User: The target is a carrier domain-containing protein from Gammaproteobacteria: MDTSVNAFDELCEWLRVKVKWPEKIPIELNLIEHKVVNSLIFVEFLLMLEEAIGQEIEVDESLQLKVSSLRAVKDNFFT
The starting antibody Fv, with heavy (HC) and light (LC) chains each numbered sequentially: VH: QVQLQQSGADLVRPGASVKLSCTASGFTYTLGPYHWVKQRPEQGLEWIGRIATGDGVTKYAPKFQDKATLTADTSSNTAYLQLSSLTSEDTAVYYCGRSRLLYSWGQGTTLTVSS VL: DIVMTQSQKLMSTSVGDRVSITCKASQIVRMLVAWYQQKPGQSPKPLIYLVSSRYTGVPDRFTGSGSGTDFTLTINNVQSDDLADYFCLQAYQTPLTFGAGTKLELK

Here is the predicted structure of the unmutated complex.
Amino acid sequence: MDTSVNAFDELCEWLRVKVKWPEKIPIELNLIEHKVVNSLIFVEFLLMLEEAIGQEIEVDESLQLKVSSLRAVKDNFFT
Amino acid sequence: QVQLQQSGADLVRPGASVKLSCTASGFTYTLGPYHWVKQRPEQGLEWIGRIATGDGVTKYAPKFQDKATLTADTSSNTAYLQLSSLTSEDTAVYYCGRSRLLYSWGQGTTLTVSS
Amino acid sequence: DIVMTQSQKLMSTSVGDRVSITCKASQIVRMLVAWYQQKPGQSPKPLIYLVSSRYTGVPDRFTGSGSGTDFTLTINNVQSDDLADYFCLQAYQTPLTFGAGTKLELK
């Protein structure tokens, strides 16, 4: 139920506000390479993602690839 | 903003089972995980386990593995803690909480196990 | 299991003072640290998440700091309303574990 497009869109808006991005963050933009998030915001984003999907997320080496962009987040955690 | 309402106090006999409930409202996200915490005077706060309601996966602290069963009903936004084979050691206040860092807590349910 | 040690069980202070409550983890917990306030007869109230971020509505005289294994909750300008127990939590690994608590009282 809560893996809906609405939950993903709300998470994207939360991030946009948190990092003070002027418009929608481009879905393909690499969040780490372009320093959209610092380490604190990154962990906070992961906690919000856990809330959105109702699953705990393991912080391991593969995680950065799964959350490198909002596209990756959508494809790995929503659908 | 999330509000957690727990079931009322309960008095039960040793050997019985009990099922405590925790109902959430006021969400941004309805699937967020539920945690359960036990508190006895002088024993501090003990994490019992959590249920991740998006996939139904549970995790338990080892000492509660054979004592506690966590379930949830996403249609009613309610999580449950079932405690089996009750003893006096199970007399405590039980809290539910939401999120990995427990950003919301219920008001607590007092369970008394007495013969 | 990760042990969270609060070395001070009881701290006495005066209104207006600065108090620091410490919490030491038995291993690195990667910022997944929170602090809670609990008053008698009440559920724990969140104060700080992710080491240093305040929950909504928490006065800015409460600050969190630390890294690695050493974490601190600092209360500046202590008020009588701050009389409570304070607990740290690590949420890096299951089981989640709490410190034993530090009781803050006025002299």

Expert: Every structure and binding effect here is a computational prediction, not a measurement.

User: HC G32 grazes target E51 and G54, HC R50 forms a salt bridge with target E56, HC D55 touches target Q55, and HC R100 meets target L47 and E50. Does HC G32D+R50P+D55E+R100I bind better?

Expert: No, it is predicted to be far worse, with no reliable pose. Losing salt bridges and adding negative charge beside an acidic surface may both hurt.

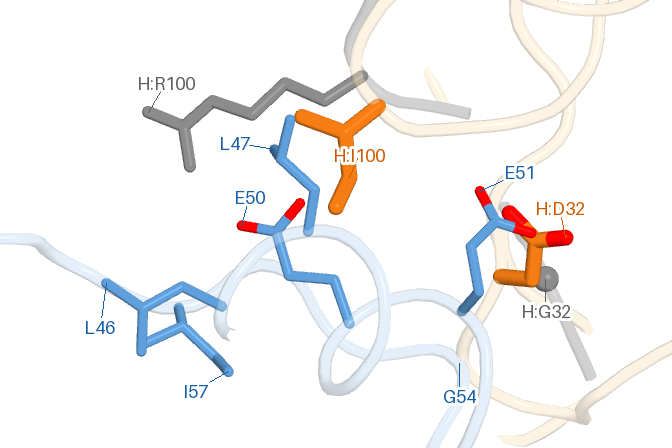
HC R100I and G32D, overlaid on the earlier pose, near target L47, E50 and E51, with old side chains gray, new ones orange and target residues blue. These views use one predicted model apiece and draw its polar contacts as dashes; only those that persist from model to model count as bonds in the text.

User: HC Y29 lies against target A7, M48, E51 and A52 and hydrogen-bonds to the target's L11 backbone, while HC S99 brushes target E51. Would HC Y29F+S99A be a step backward?

Expert: Yes, predicted binding worsens. Both changes remove hydroxyls, but without a dependable pose the cause is unclear.

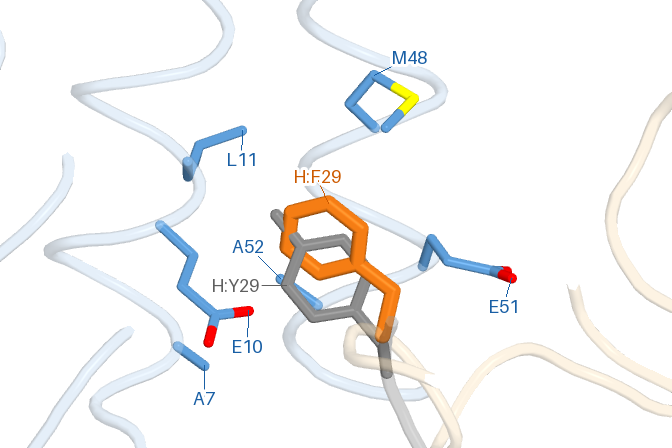
HC Y29F near target A7, L11, M48 and E51.

User: HC L31 rests on target I53, and LC S53 skims target L40. What's the verdict on HC L31R + LC S53L?

Expert: Favorable: stronger predicted binding, making this the running best. HC R31 retains target I53, HC R31 and G32 make backbone hydrogen bonds to target E51, and LC L53 covers target L40. These gains presumably outweigh the contacts HC Y29 loses, though neither change can be credited alone.

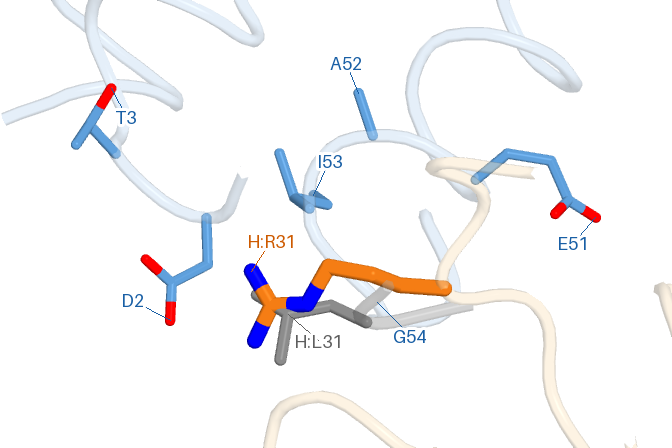
HC L31R near target E51, A52 and I53.

User: HC S99 now hydrogen-bonds to target E51, and LC V51 has no steady contact. Is HC R31L+S99L + LC V51A+L53S, which also undoes both previous changes, affinity-enhancing, affinity-reducing or neutral?

Expert: Strongly affinity-reducing in the prediction, with no trustworthy pose. Leucine at HC 99 may crowd target E51, but this mutant doesn't isolate it.

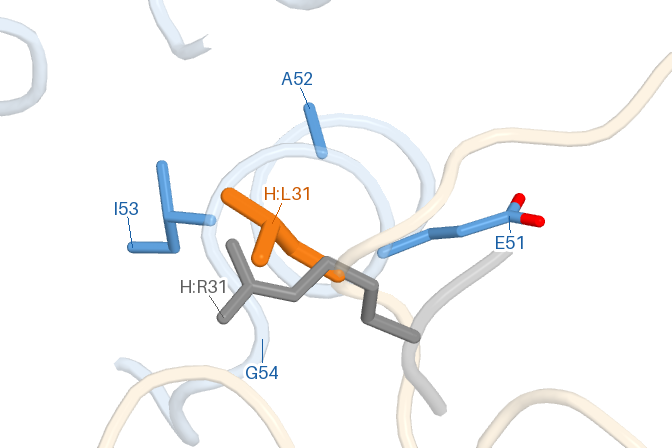
HC R31L near target E51 and I53.

User: HC D55 touches target Q55, and LC L32 touches target L47. With HC D55L + LC L32E, would binding remain the same?

Expert: No, it is expected to fall sharply, and no convincing pose emerges. A charge facing hydrophobic target L47 is a plausible culprit.

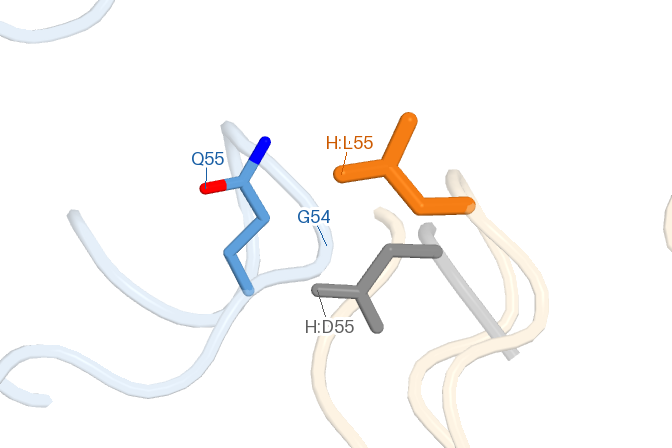
HC D55L near target G54 and Q55.

User: HC G54 shares a backbone hydrogen bond with the target's G54. Is the effect of HC G54Y positive, negative or null?

Expert: Negative, by prediction. The tyrosine leans on target G54 and Q55, but the backbone bond goes, as does HC D55's contact with target Q55. Glycine probably permits a closer approach.

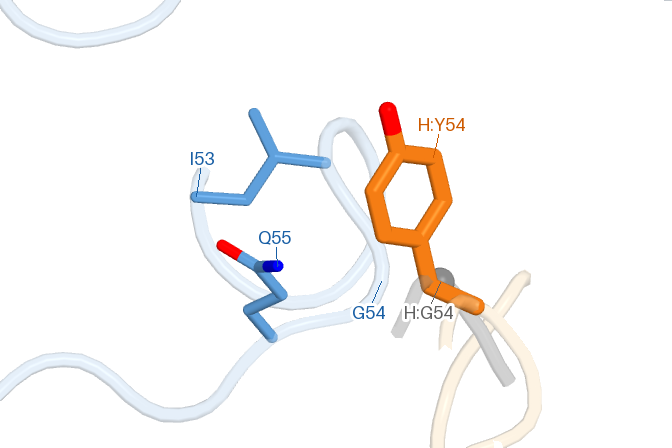
HC G54Y near target G54 and Q55.

User: LC L53 covers target L40. Does LC L53I bind better?

Expert: No, predicted binding is about the same. Isoleucine keeps that contact, so branching seems unimportant here.

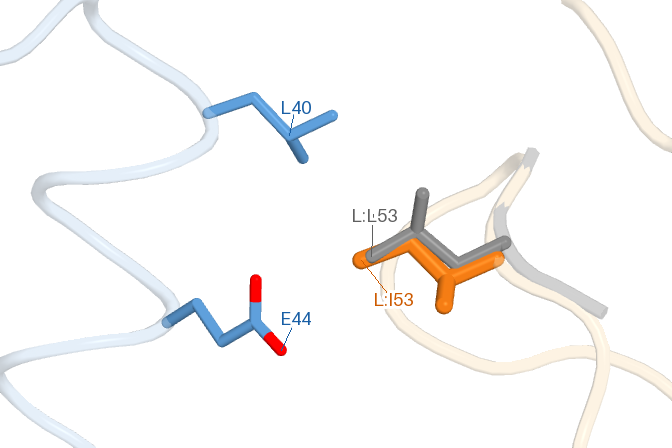
LC L53I near target L40 and E44.

User: HC P33 scarcely reaches target E51. Would HC P33L be a step backward?

Expert: No, a predicted step forward, and it becomes the running best. Leucine reaches target Q55 and E56, HC T28 meets target E10, and HC Y29 regains target A7 and E51, although HC R31 and G32 lose their backbone bonds. Replacing rigid proline probably lets CDR-H1 resettle.

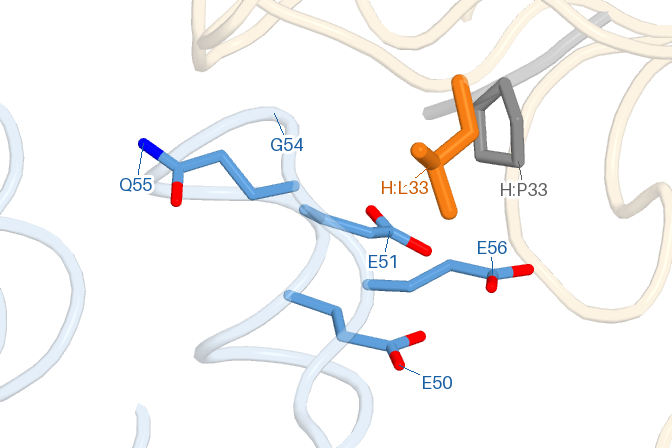
HC P33L near target E51, Q55 and E56.

User: HC Y29 lies on target A7, E10, E51 and A52, and HC R100 pairs with target E50. LC L50 spans target L40, V43, E44 and L47, and LC T94 grazes target E56. What's the verdict on HC Y29N+R100I + LC L50I+T94N?

Expert: Unfavorable: much weaker predicted binding. HC N29 hydrogen-bonds to the target's E51 and A52 backbone but gives up the ring's packing, and HC I100 keeps target L47 without the salt bridge. These losses are likely suspects, since LC I50 preserves its contacts and LC N94 has little to lose.

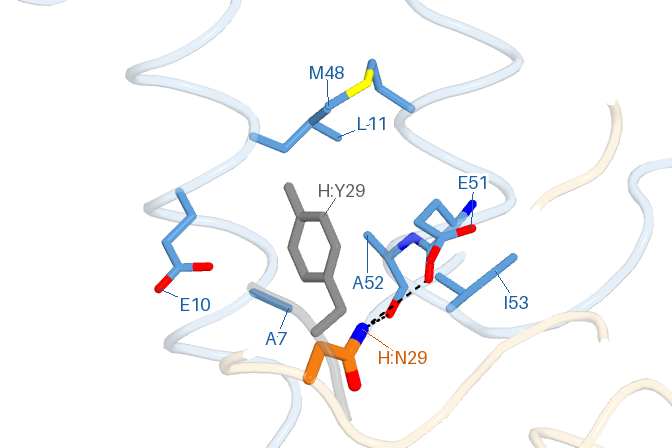
HC Y29N near target A7, E51 and A52.

User: HC Y29 still bonds to the target's L11 backbone, HC R31 rests on target I53, HC A52 brushes target G54 and Q55, and HC S99 hydrogen-bonds to target E51. How would you classify HC Y29F+R31L+A52G+S99A?

Expert: Affinity-enhancing in the prediction, so it is the new running best. HC F29 nestles among target A7, E10, L11, M48, E51 and A52, a partly hydrophobic patch suited to phenylalanine. HC L31 keeps target I53, HC G52 just grazes target G54, and HC A99 touches target E51, to which HC L33 gains a backbone hydrogen bond. HC Y29F+S99A fared worse earlier, so its effect apparently depends on neighbors such as HC L33 or G52.

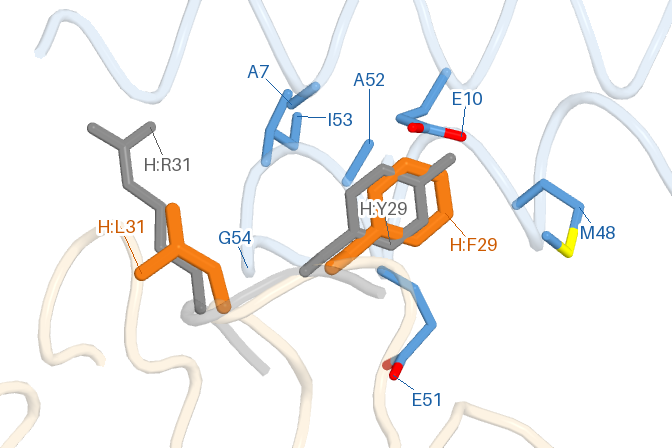
HC Y29F and R31L near target A7, M48, E51 and I53.

User: HC R50 forms a salt bridge with target E56. With HC R50S alone, would binding remain the same?

Expert: Yes, in the prediction. Serine hardly reaches target E56, but HC L33 and K59 close in on it, perhaps compensating.

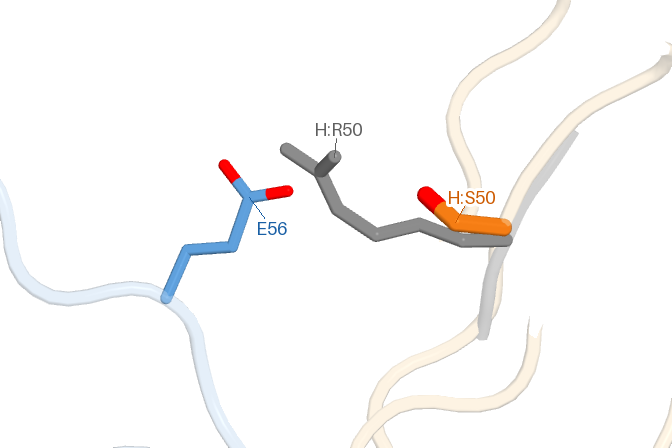
HC R50S near target E56.

User: LC R30 has no steady target contact. Is the effect of LC R30D positive, negative or null?

Expert: Null, as computed. Aspartate makes no contact either, probably sitting too far away for its charge to matter.

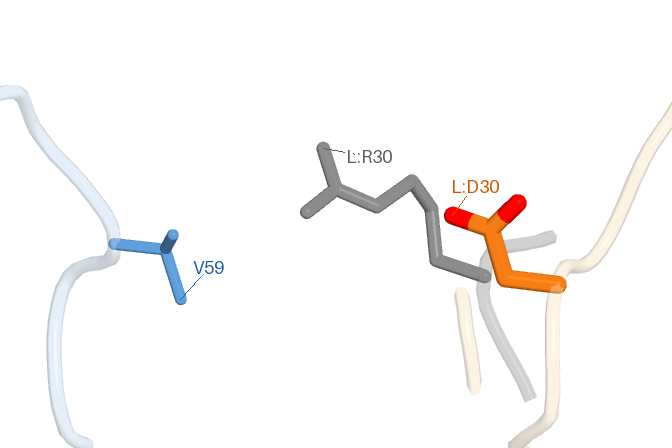
LC R30D near target V59.

User: LC L53 still covers target L40. Does LC L53S bind better?

Expert: No, it is modelled as about the same. Serine mostly lets go of target L40, which LC M31 and L50 may cover well enough.

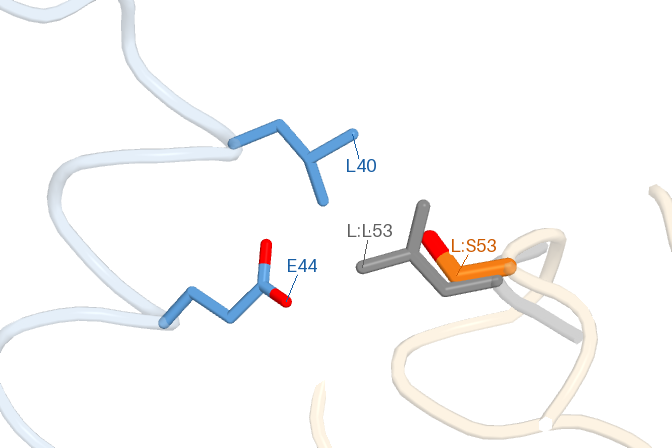
LC L53S near target L40 and E44.

User: HC L102 makes no lasting target contact. Would HC L102I + LC L53S be a step backward?

Expert: No, the prediction is more like standing still. HC I102 stays off the target, and loosening the contact with target L40 again seems tolerated.

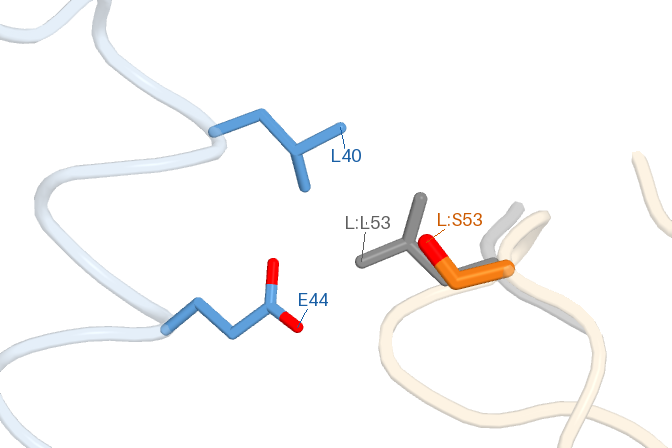
LC L53S beside target L40 and E44.

User: LC A91 has no steady hold on the target. What's the verdict on LC A91G?

Expert: Indifferent: no real predicted change. Glycine adds no contact, and HC R100 loses its packing against target E50 at no evident cost.

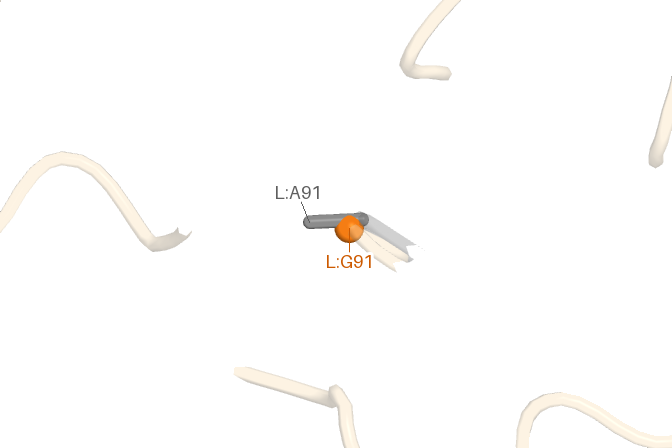
LC A91G, with no target residue close enough to draw.

User: LC Y55 lacks a stable contact, while LC L53 touches target L40. How would you classify LC L53S+Y55H?

Expert: Predicted neutral. LC H55 doesn't engage the target and LC S53 only skims target L40, suggesting both are peripheral.

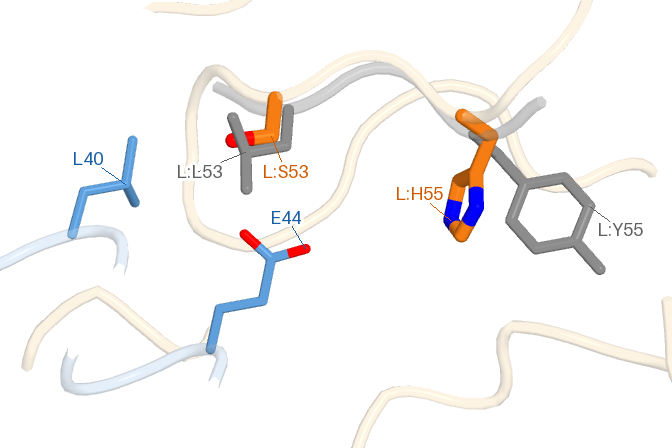
LC L53S and Y55H near target L40 and E44.

User: HC T28 touches target E10. With HC T28Y, would binding remain the same?

Expert: Yes, it is expected to. Tyrosine keeps target E10, hydrogen-bonds to its backbone and reaches target W14. The contacts don't explain why this brings no gain.

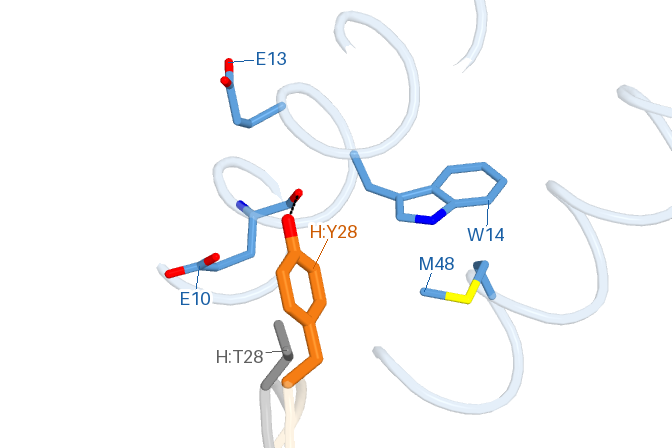
HC T28Y near target E10 and W14.

User: Neither LC V51 nor LC A91 steadily touches the target. Is the effect of LC V51A+A91G positive, negative or null?

Expert: Null in the prediction. Both stay out of contact. HC R50 settles against target E56, and HC R100 trades packing on target E50 for a hydrogen bond to the target's I57 backbone, shifts that may cancel out.

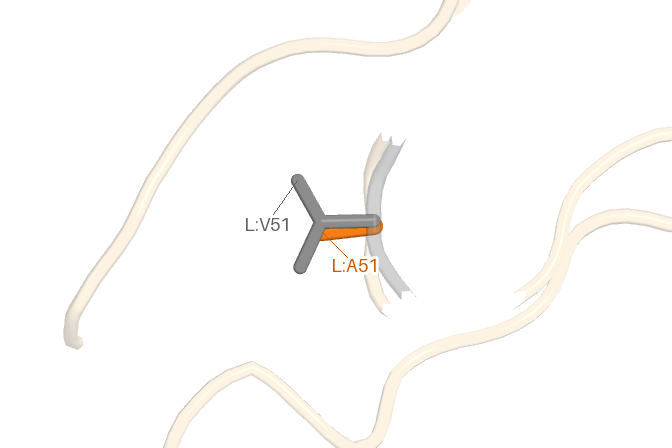
LC V51A, with no target residue within drawing range.

User: Which design is best overall?

Expert: The one carrying HC Y29F+P33L+A52G+S99A + LC S53L, predicted to bind far better than the start, with a confidently modelled interface: VH: QVQLQQSGADLVRPGASVKLSCTASGFTFTLGLYHWVKQRPEQGLEWIGRIGTGDGVTKYAPKFQDKATLTADTSSNTAYLQLSSLTSEDTAVYYCGRARLLYSWGQGTTLTVSS VL: DIVMTQSQKLMSTSVGDRVSITCKASQIVRMLVAWYQQKPGQSPKPLIYLVSLRYTGVPDRFTGSGSGTDFTLTINNVQSDDLADYFCLQAYQTPLTFGAGTKLELK

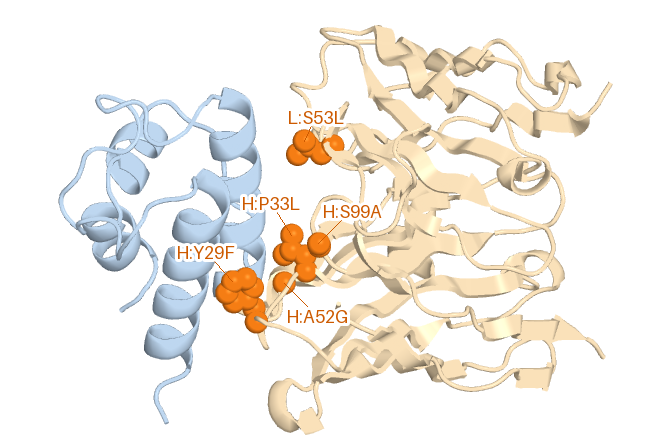
The final complex, with the target pale blue, the binder pale orange and side chains that differ from the start as orange spheres.

User: What does this target want from a binder?

Expert: The predictions favor hydrophobic contact bordered by positive charge. An aromatic ring at HC 29 covers the patch around target A7, L11 and M48, while leucine at HC 33 does better than proline beside target Q55. LC M31, L32 and L50, with HC L101, cover target L40, V43 and L47, though they are mostly untested individually.

HC R98, R100 and K59 pair with target E51, E50 and E56, respectively. Both mutants lacking HC R100 fare far worse, albeit with other changes present, whereas HC R50 and LC L53 each appear dispensable in the final design.

The predictions also favor glycine at HC 54 for its backbone hydrogen bond and, less certainly, a small side chain at HC 99. They argue against bulk at those positions and, on evidence from combined changes only, against a small polar residue at HC 29 or an acid at HC 32 or LC 32.